# Mutating a minibinder against an Actinomycetes tetratricopeptide repeat protein

The target was a tetratricopeptide repeat protein from Actinomycetes.

Target sequence: MGAIAGAEQLLTDQLRLLGADHSDTLINRGNLAAWRGDSGDPAGAVAACEQLLADQLRILGPDHPDTLKVRANLAMSRGQVGDPAGAVAAFEQLLVDRGRILGPEHPSTALTRKHLAHWQRRVPPR

Starting minibinder: MKAELFERIARRYGSPEFERAVERRAAELDRMTPDEFLEAAYRLIKEGARSGTISLRQANRISTAAFALRRELKIANGDLDEPFSFEIIDRR

Folding the sequences together gives this model.
């Protein structure tokens, strides 16, 4: 019963008291998804990021920094579950958007470039 | 060292009572691996929220900071590579 169980309990309380659309609830959902991925559960991270991203697009919009971070985490998770081509496609799109929104030299844009290169090397040659 | 960093998190985002709870476990926390530390930190946070020592908003902020600290400790230990880590959503 790891620390993820404690975080899930906290999320349950947030949903009951604050509602699913509250900014603190969205932040906790995102970080729990990231933690799942860091802890060897990238499939769980994919599922959580997909659900969260849909809500973030509706509530925060496509250009919000938190939306962009969840897109990055979803792309990472997809690569880790064995879809490096999907990860590449997602990081390519994210790189364009982060370059436009934050600038080509922004640290988040640079990080996206690093992740893209990582997954490009893992796409099997045809 | 990780206990001192977590005590600073508890002071910044929590309450005096929560900070004292962390201080009482400082020696134990410092002997833990980063993953064990995060589990213990989340137990303290959950207990604080249930008891009312910290609010749910405070619990979320402390949880985010504790997760970030655990990641930094794993990177320092060579157990996690920074360029391939998941991004953390920070409160501003």
């Amino acid at each position: 019963m790891g620390a993820i169980a404690g975080a899930e309990q906290l999320l349950t309380d947030q949903l009951r008291l604050l509602g699913a659309d509250h900014s603190d609830t969205l932040i906790n959902r995102g970080n729990l998804a990231a933690w799942r991925g860091d802890s060897g559960d990238p499939a769980g991270a994919v599922a959580a990021c997909e659900q969260l991203l849909a809500d973030q697009l509706r509530i925060l919009g496509p250009d919000h920094p938190d939306t962009l971070k969840v897109r990055a985490n979803l792309a990472m998770s997809r690569g880790q579950v064995g879809d490096p081509a999907g990860a590449v496609a997602a990081f390519e799109q994210l790189l364009v958007d982060r370059g436009r929104i934050l600038g080509p030299e922004h640290p988040s844009t640079a990080l996206t470039r690093k992740h893209l290169a990582h997954w490009q090397r893992r796409v099997p040659p045809r | 060292m990780k206990a001192e960093l977590f005590e600073r998190i508890a002071r910044r985002y929590g309450s005096p009572e929560f900070e004292r709870a962390v201080e009482r476990r400082a020696a134990e926390l410092d002997r833990m691996t980063p993953d064990e530390f995060l589990e213990a930190a989340y137990r303290l946070i959950k207990e604080g929220a249930r008891s009312g020592t910290i609010s749910l908003r405070q619990a979320n902020r402390i949880s985010t900071a504790a997760f970030a600290l655990r990641r930094e400790l794993k990177i320092a230990n060579g157990d996690l590579d920074e360029p391939f880590s998941f991004e953390i959503i920070d409160r501003r």

All structures and binding effects described here, however plausible, were computed rather than measured.

## Arginine 70 to lysine, phenylalanine 84 to methionine

The first variant changed the binder's arginine 70 to lysine and phenylalanine 84 to methionine, and was predicted to be neutral. Lys70, in helix 4, preserved the salt bridge to target Asp38. Met84, in the C-terminal loop, still lay against target His118 and also reached Trp119. The chemistry had changed little, and the starting design was retained.

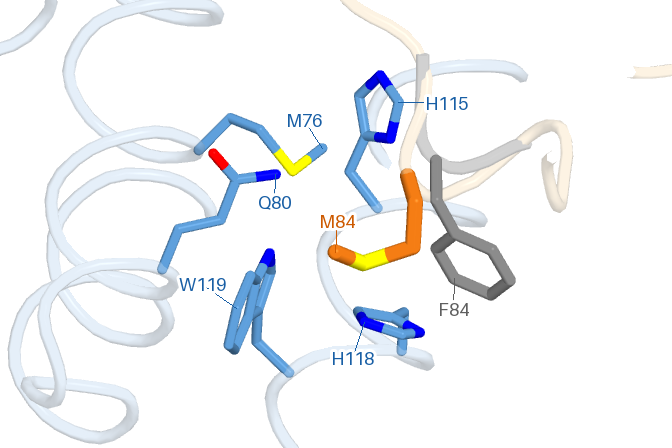
Phenylalanine 84 to methionine near target His118 and Trp119, with the old side chain gray, the new one orange and target residues blue. Here and below, any dashes link polar atoms that lie close in one sampled model; the text follows the consensus of the predictions, so the two can differ.

## Phenylalanine 67 to tyrosine, aspartate 90 to proline

Changing phenylalanine 67 to tyrosine and aspartate 90 to proline was predicted to be deleterious. Phe67, in helix 4, had rested on target Ala34 and Trp35, while Asp90 only grazed target Lys69. The variant could not be placed reliably on the target and was dropped. Proline restricts the backbone and may have disturbed the loop, though neither mutation was tested alone.

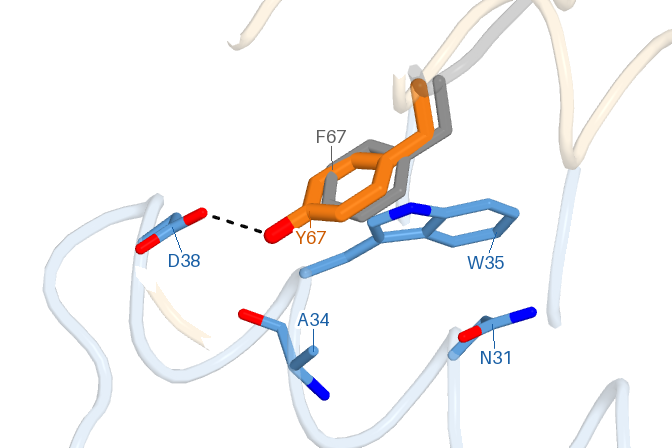
Phenylalanine 67 to tyrosine near target Ala34, Trp35 and Asp38.

## Leucine 56 to threonine, asparagine 60 to glutamate, arginine 92 to leucine

Together, leucine 56 to threonine, asparagine 60 to glutamate and arginine 92 to leucine were predicted to be deleterious. Leu56, in helix 4, had covered target Asp13, Gln14, Leu17 and Leu18. Asn60 sat loosely near target Asp24, and Arg92 had no stable partner. No dependable binding geometry emerged, but a smaller hydrophobic surface at 56 or charge repulsion at 60 could explain the result.

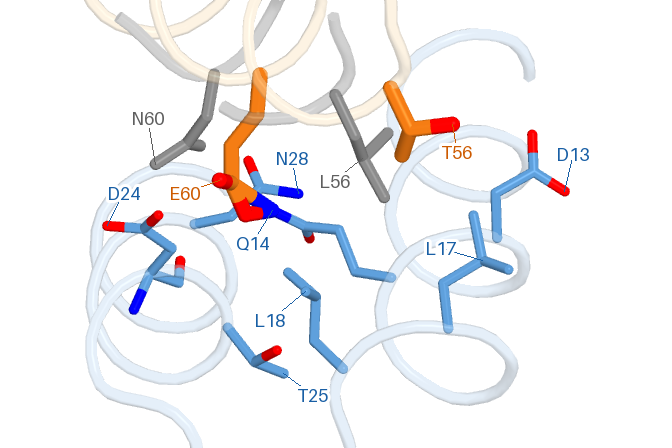
Leucine 56 to threonine and asparagine 60 to glutamate near target Gln14, Leu17, Leu18 and Asp24.

## Glutamate 39 to threonine, arginine 92 to glutamate

The prediction for glutamate 39 to threonine with arginine 92 to glutamate was neutral. In helix 3, the shorter Thr39 only brushed target Gly2 and Ala3, where Glu39 had packed. Position 92 remained free despite its reversed charge. Both sites appeared peripheral.

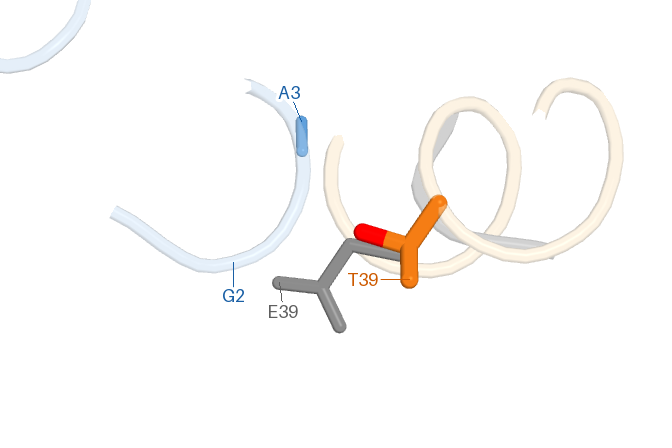
Glutamate 39 to threonine near target Gly2 and Ala3.

## Threonine 64 to valine, phenylalanine 67 to isoleucine

Mutating threonine 64 to valine and phenylalanine 67 to isoleucine was predicted to be neutral. Lacking a hydroxyl, Val64 lost the hydrogen bond to target Asn31, and Ile67 met target Trp35 more lightly than the ring had. Neither the bond nor the ring seemed essential with these hydrophobic replacements.

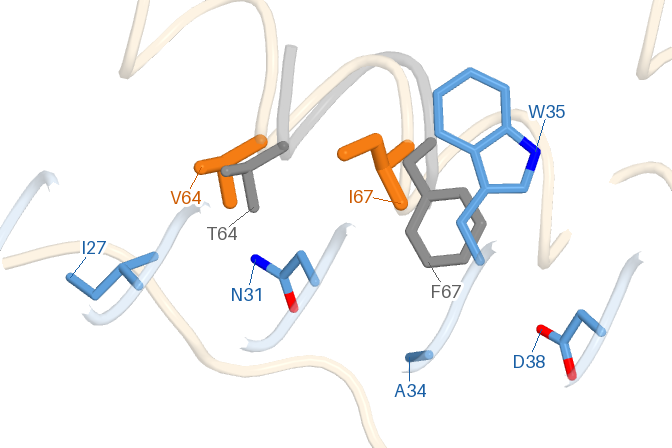
Threonine 64 to valine and phenylalanine 67 to isoleucine near target Asn31, Ala34 and Trp35.

## Phenylalanine 67 to lysine, arginine 71 to lysine

A variant combining phenylalanine 67 to lysine with arginine 71 to lysine was predicted to be deleterious. Arg71, in helix 4, had formed a salt bridge with target Asp38, which lysine could in principle maintain. The new complex was too uncertain to read, but a charge at 67, on the hydrophobic patch of target Ala34 and Trp35, seemed the likelier problem.

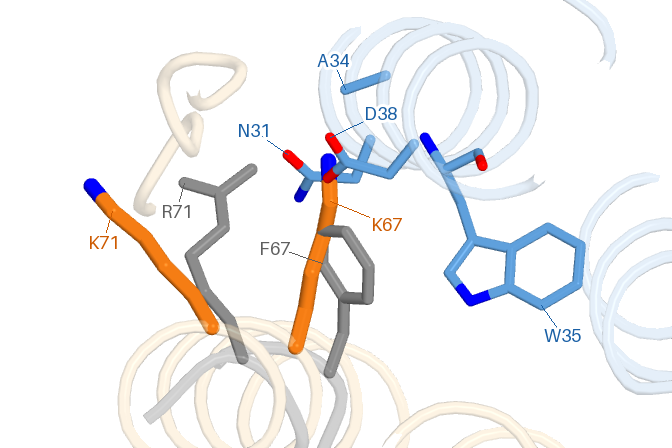
Phenylalanine 67 to lysine and arginine 71 to lysine near target Ala34, Trp35 and Asp38.

## Arginine 57 to tryptophan, arginine 71 to tyrosine

Arginine 57 to tryptophan and arginine 71 to tyrosine were jointly predicted to be neutral. These helix 4 mutations removed salt bridges to target Asp24 and Asp38, respectively. A new bridge between binder Glu82 and target Lys114 may have compensated. The starting design remained the best design so far.

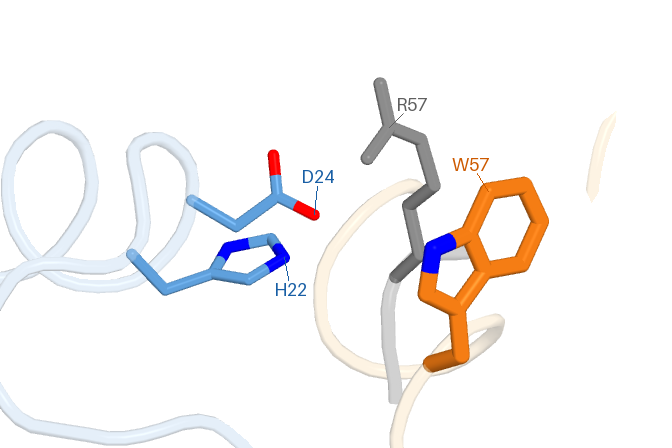
Arginine 57 to tryptophan near target His22 and Asp24.

## Asparagine 60 to glutamine, phenylalanine 84 to glutamate, aspartate 90 to arginine

The combination of asparagine 60 to glutamine, phenylalanine 84 to glutamate and aspartate 90 to arginine was predicted to be strongly beneficial. Whereas Asn60 had skimmed the surface, Gln60, one methylene longer, hydrogen-bonded to target Gln14 and packed against Asp24 and Asn28. Glu84 kept the contact with target His118, and Arg90 touched the target only lightly. Gln60 offered the clearest explanation, although its contribution was not isolated. All three mutations were carried forward.

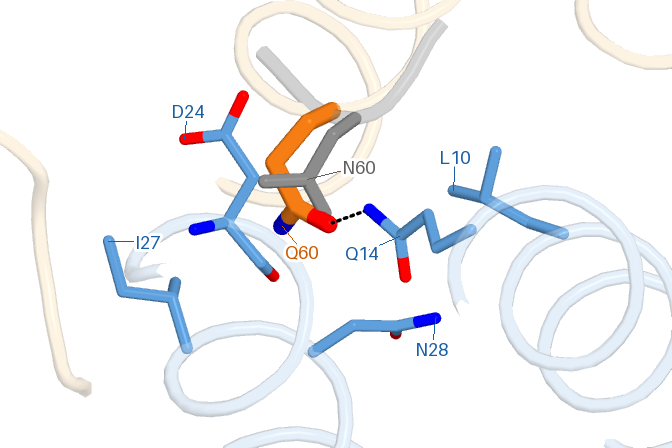
Asparagine 60 to glutamine near target Gln14, Asp24 and Asn28.

## Alanine 26 to methionine, proline 83 to aspartate

Changing alanine 26 to methionine and proline 83 to aspartate was predicted to be beneficial. Position 26, in helix 2, stayed clear of the target. Asp83 traded the proline's backbone hydrogen bond to target His115 for a salt bridge with Lys114. Nearby, binder Leu80 gained contact with target Asp38, and binder Glu84 with target Met76 and Gln80. An acidic, more flexible loop plausibly suited this basic region, and the variant became the best design so far.

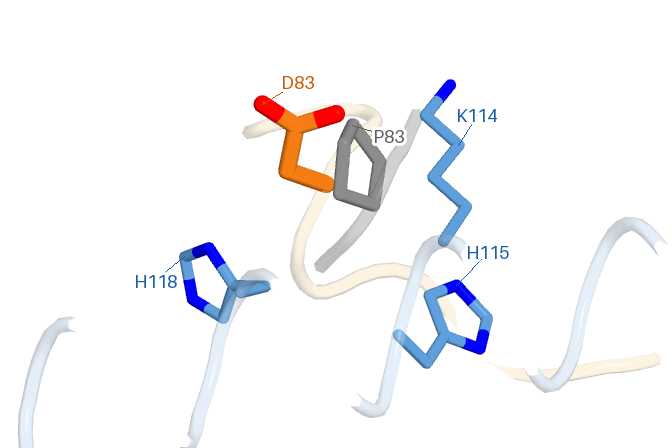
Proline 83 to aspartate near target Lys114, His115 and His118.

## Glutamine 60 to asparagine, aspartate 83 to glutamate, glutamate 84 to aspartate

Glutamine 60 to asparagine, aspartate 83 to glutamate and glutamate 84 to aspartate were together predicted to be strongly deleterious. Asn60 lost the hydrogen bond to target Gln14, and Glu83 switched its salt bridge from target Lys114 to Arg121. Asp84 lacked the glutamate's side-chain bonds to target Gln80, His118 and Arg122, and its packing on Met76 and Trp119. Every charge was conserved, suggesting that reach mattered. The variant was discarded.

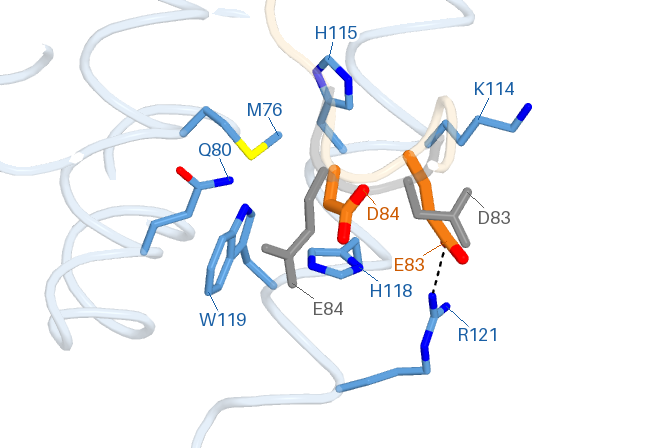
Aspartate 83 to glutamate and glutamate 84 to aspartate near target Gln80, Lys114, His118 and Arg121.

## Arginine 50 to glutamate, phenylalanine 67 to tyrosine

Pairing arginine 50 to glutamate with phenylalanine 67 to tyrosine was predicted to be neutral, and neither was kept. Position 50, in helix 3, had no lasting contact before or after. Tyr67 stayed on target Trp35 and added a hydrogen bond to Asp38. This cast more suspicion on Pro90 in the earlier tyrosine variant, although the background had since changed.

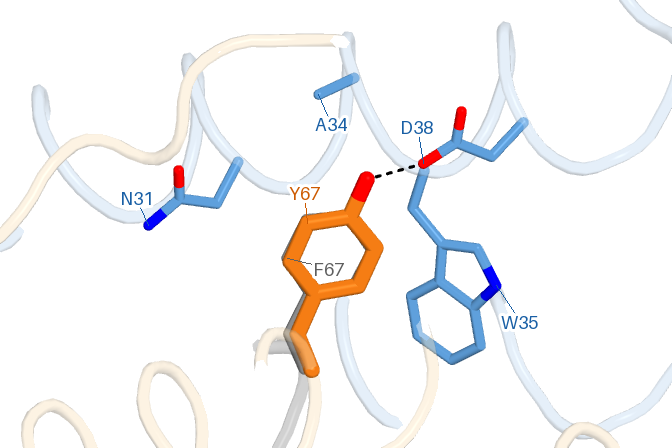
Phenylalanine 67 to tyrosine near target Asn31, Ala34, Trp35 and Asp38.

## Arginine 57 to leucine, leucine 80 to serine

For arginine 57 to leucine with leucine 80 to serine, the prediction was strongly deleterious. Leu57 could not form the salt bridge to target Asp24, and Ser80 lost the leucine's packing on target Asp38. Binder Glu84 also lost its backbone bond to target Gln80. Since the Trp57 variant had tolerated losing the same bridge, a loosened loop may have contributed.

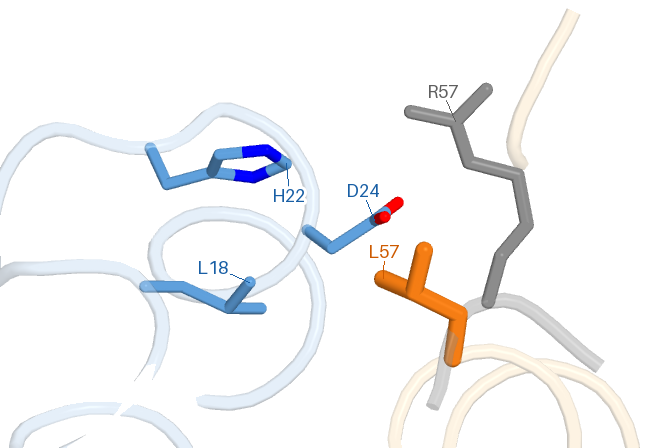
Arginine 57 to leucine near target Leu18, His22 and Asp24.

## Arginine 70 to histidine, aspartate 83 to glutamate

Mutating arginine 70 to histidine and aspartate 83 to glutamate was predicted to be neutral, leaving the best design so far unchanged. His70 gave up a hydrogen bond to target Ser39 and most contact with Trp35, while Glu83 again bridged to target Arg121. Either acid apparently served at 83, pointing to Asn60, Asp84 or both as the trouble in the earlier triple mutant.

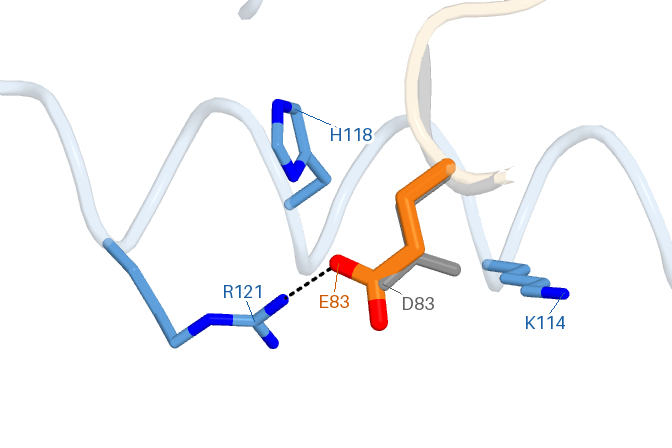
Aspartate 83 to glutamate near target Lys114, His118 and Arg121.

## Leucine 38 to phenylalanine, threonine 64 to tryptophan

Leucine 38 to phenylalanine with threonine 64 to tryptophan was predicted to be strongly deleterious. Position 38, in helix 3, made only glancing contact either way. Trp64 packed on target Asn28, Asn31 and Leu32, but binder Gln60 lost contact with target Asn28, and binder Phe67 with target Asn31. The bulky indole may have gained its contacts by displacing its neighbors.

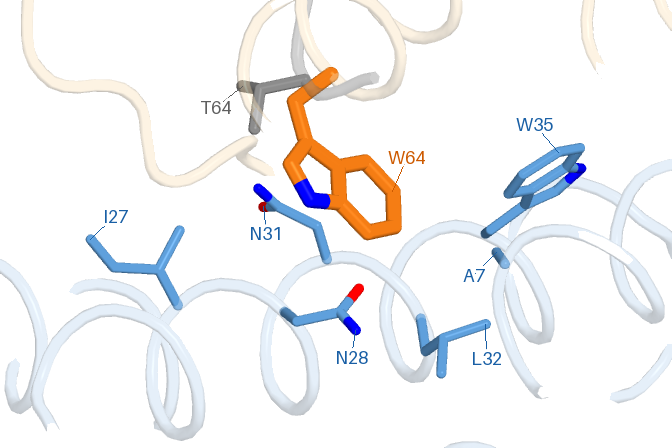
Threonine 64 to tryptophan near target Asn28, Asn31 and Leu32.

## Tyrosine 42 to leucine, arginine 57 to histidine

The variant with tyrosine 42 to leucine and arginine 57 to histidine was predicted to be beneficial. Leu42, in helix 3, covered target Gly6 and Ala7 as tyrosine had. His57 replaced the salt bridge to target Asp24 with a hydrogen bond, and binder Thr64 regained its bond to target Asn31. Smaller side chains may have let the helices settle, though the contacts did not clearly explain the gain. Both mutations were carried forward.

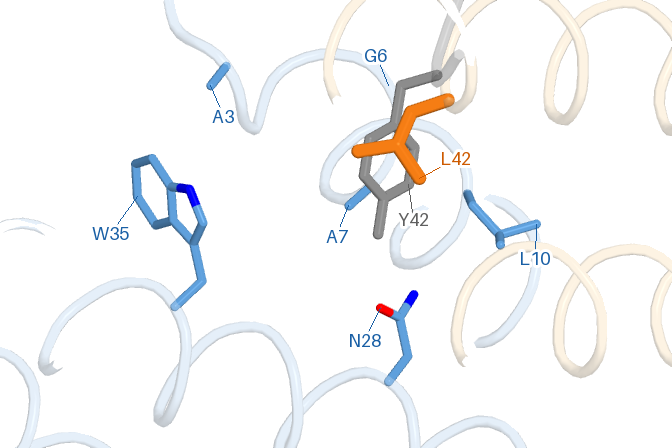
Tyrosine 42 to leucine near target Gly6, Ala7 and Leu10.

## Alanine 27 to arginine, isoleucine 89 to leucine

Alanine 27 to arginine plus isoleucine 89 to leucine was predicted to be neutral and was not adopted. Position 27, in helix 2, did not engage the target. In the loop, Leu89 exchanged target Gly30 for Val70 while keeping its contacts with Ile27, Asp66 and Lys69 and its backbone bond to Asn31. The site seemed to accept either isomer.

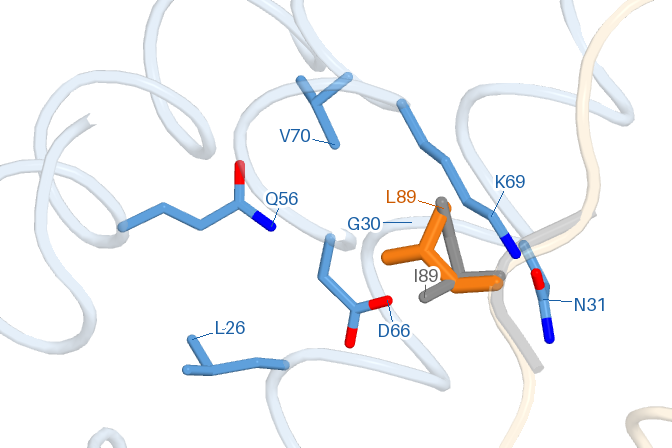
Isoleucine 89 to leucine near target Gly30, Asn31, Lys69 and Val70.

## Arginine 50 to glutamate, phenylalanine 67 to serine

Changing arginine 50 to glutamate and phenylalanine 67 to serine was predicted to be strongly deleterious. Arg50 had by now formed a salt bridge with target Asp13, which Glu50 lost. Ser67 hydrogen-bonded to target Trp35 but no longer covered Ala7 and Asn31. Glu50 had been tolerated before, which implicated the smaller side chain at 67, though the lost bridge could also have mattered.

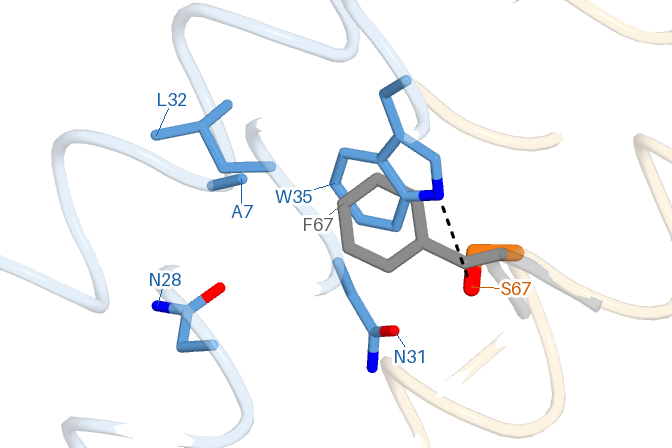
Phenylalanine 67 to serine near target Ala7, Asn31 and Trp35.

## Leucine 56 to isoleucine, serine 85 to threonine

The prediction for leucine 56 to isoleucine with serine 85 to threonine was neutral, and neither was kept. Ile56 stayed on target Leu17 and Leu18 and added Asp13 and Gln14. Thr85, like serine, only skimmed the target, while binder Phe86 lost its backbone bond to target Asp38. Small gains and losses may have canceled.

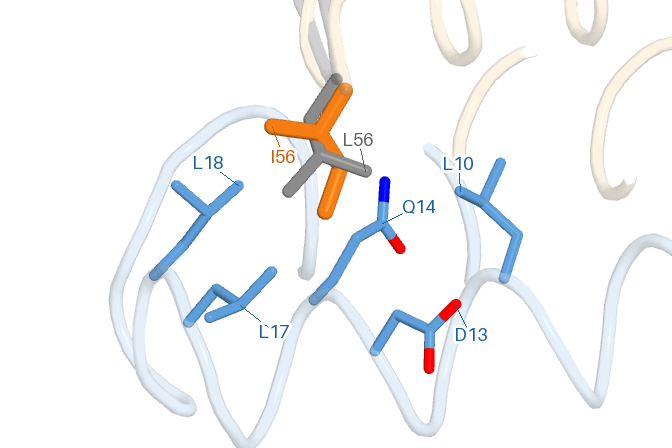
Leucine 56 to isoleucine near target Asp13, Gln14, Leu17 and Leu18.

## What the predictions favored

The best design overall carried Met26, Leu42, His57, Gln60, Asp83, Glu84 and Arg90. It had a confidently modelled interface and was predicted to bind far better than the start.

Final minibinder: MKAELFERIARRYGSPEFERAVERRMAELDRMTPDEFLEAALRLIKEGARSGTISLHQAQRISTAAFALRRELKIANGDLDEDESFEIIRRR

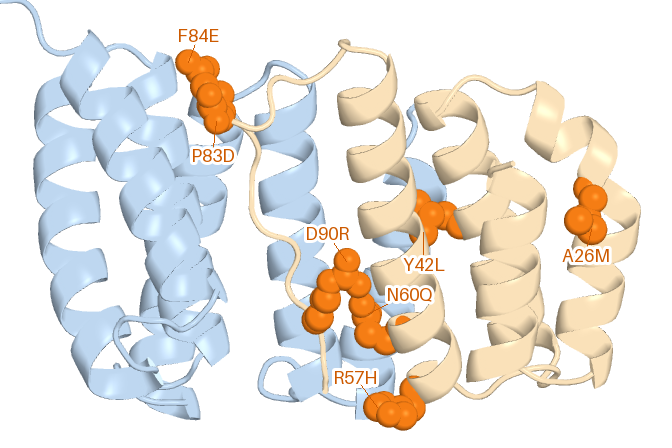
The final complex, with the target pale blue, the binder pale orange and side chains that differ from the start as orange spheres.

On the binder's helices, the predictions favored leucine at 42 against target Gly6 and Ala7, leucine or isoleucine at 56 against target Leu17 and Leu18, and a sizable hydrophobic or aromatic residue at 67 against target Trp35. Between these, they favored glutamine at 60 to reach target Gln14, histidine at 57 to bond with target Asp24, and a small residue at 64 beside target Asn31.

In the binder's loop, they favored leucine at 80, either acid at 83 for target Lys114 or Arg121, glutamate at 84 by target His118, and isoleucine or leucine at 89. Binder Phe86, nestled among target Ala34, Met76 and their neighbors, and binder Glu87, bridged to target Arg98, were never mutated but appeared to anchor the loop, along with backbone bonds from positions 87 to 89.

Because mutations came in groups, the warnings remained inferences. The predictions argued against lysine or serine at 67, tryptophan at 64, proline at 90, an acid at 60, leucine at 57, and shorter side chains at 56, 60, 80 and 84.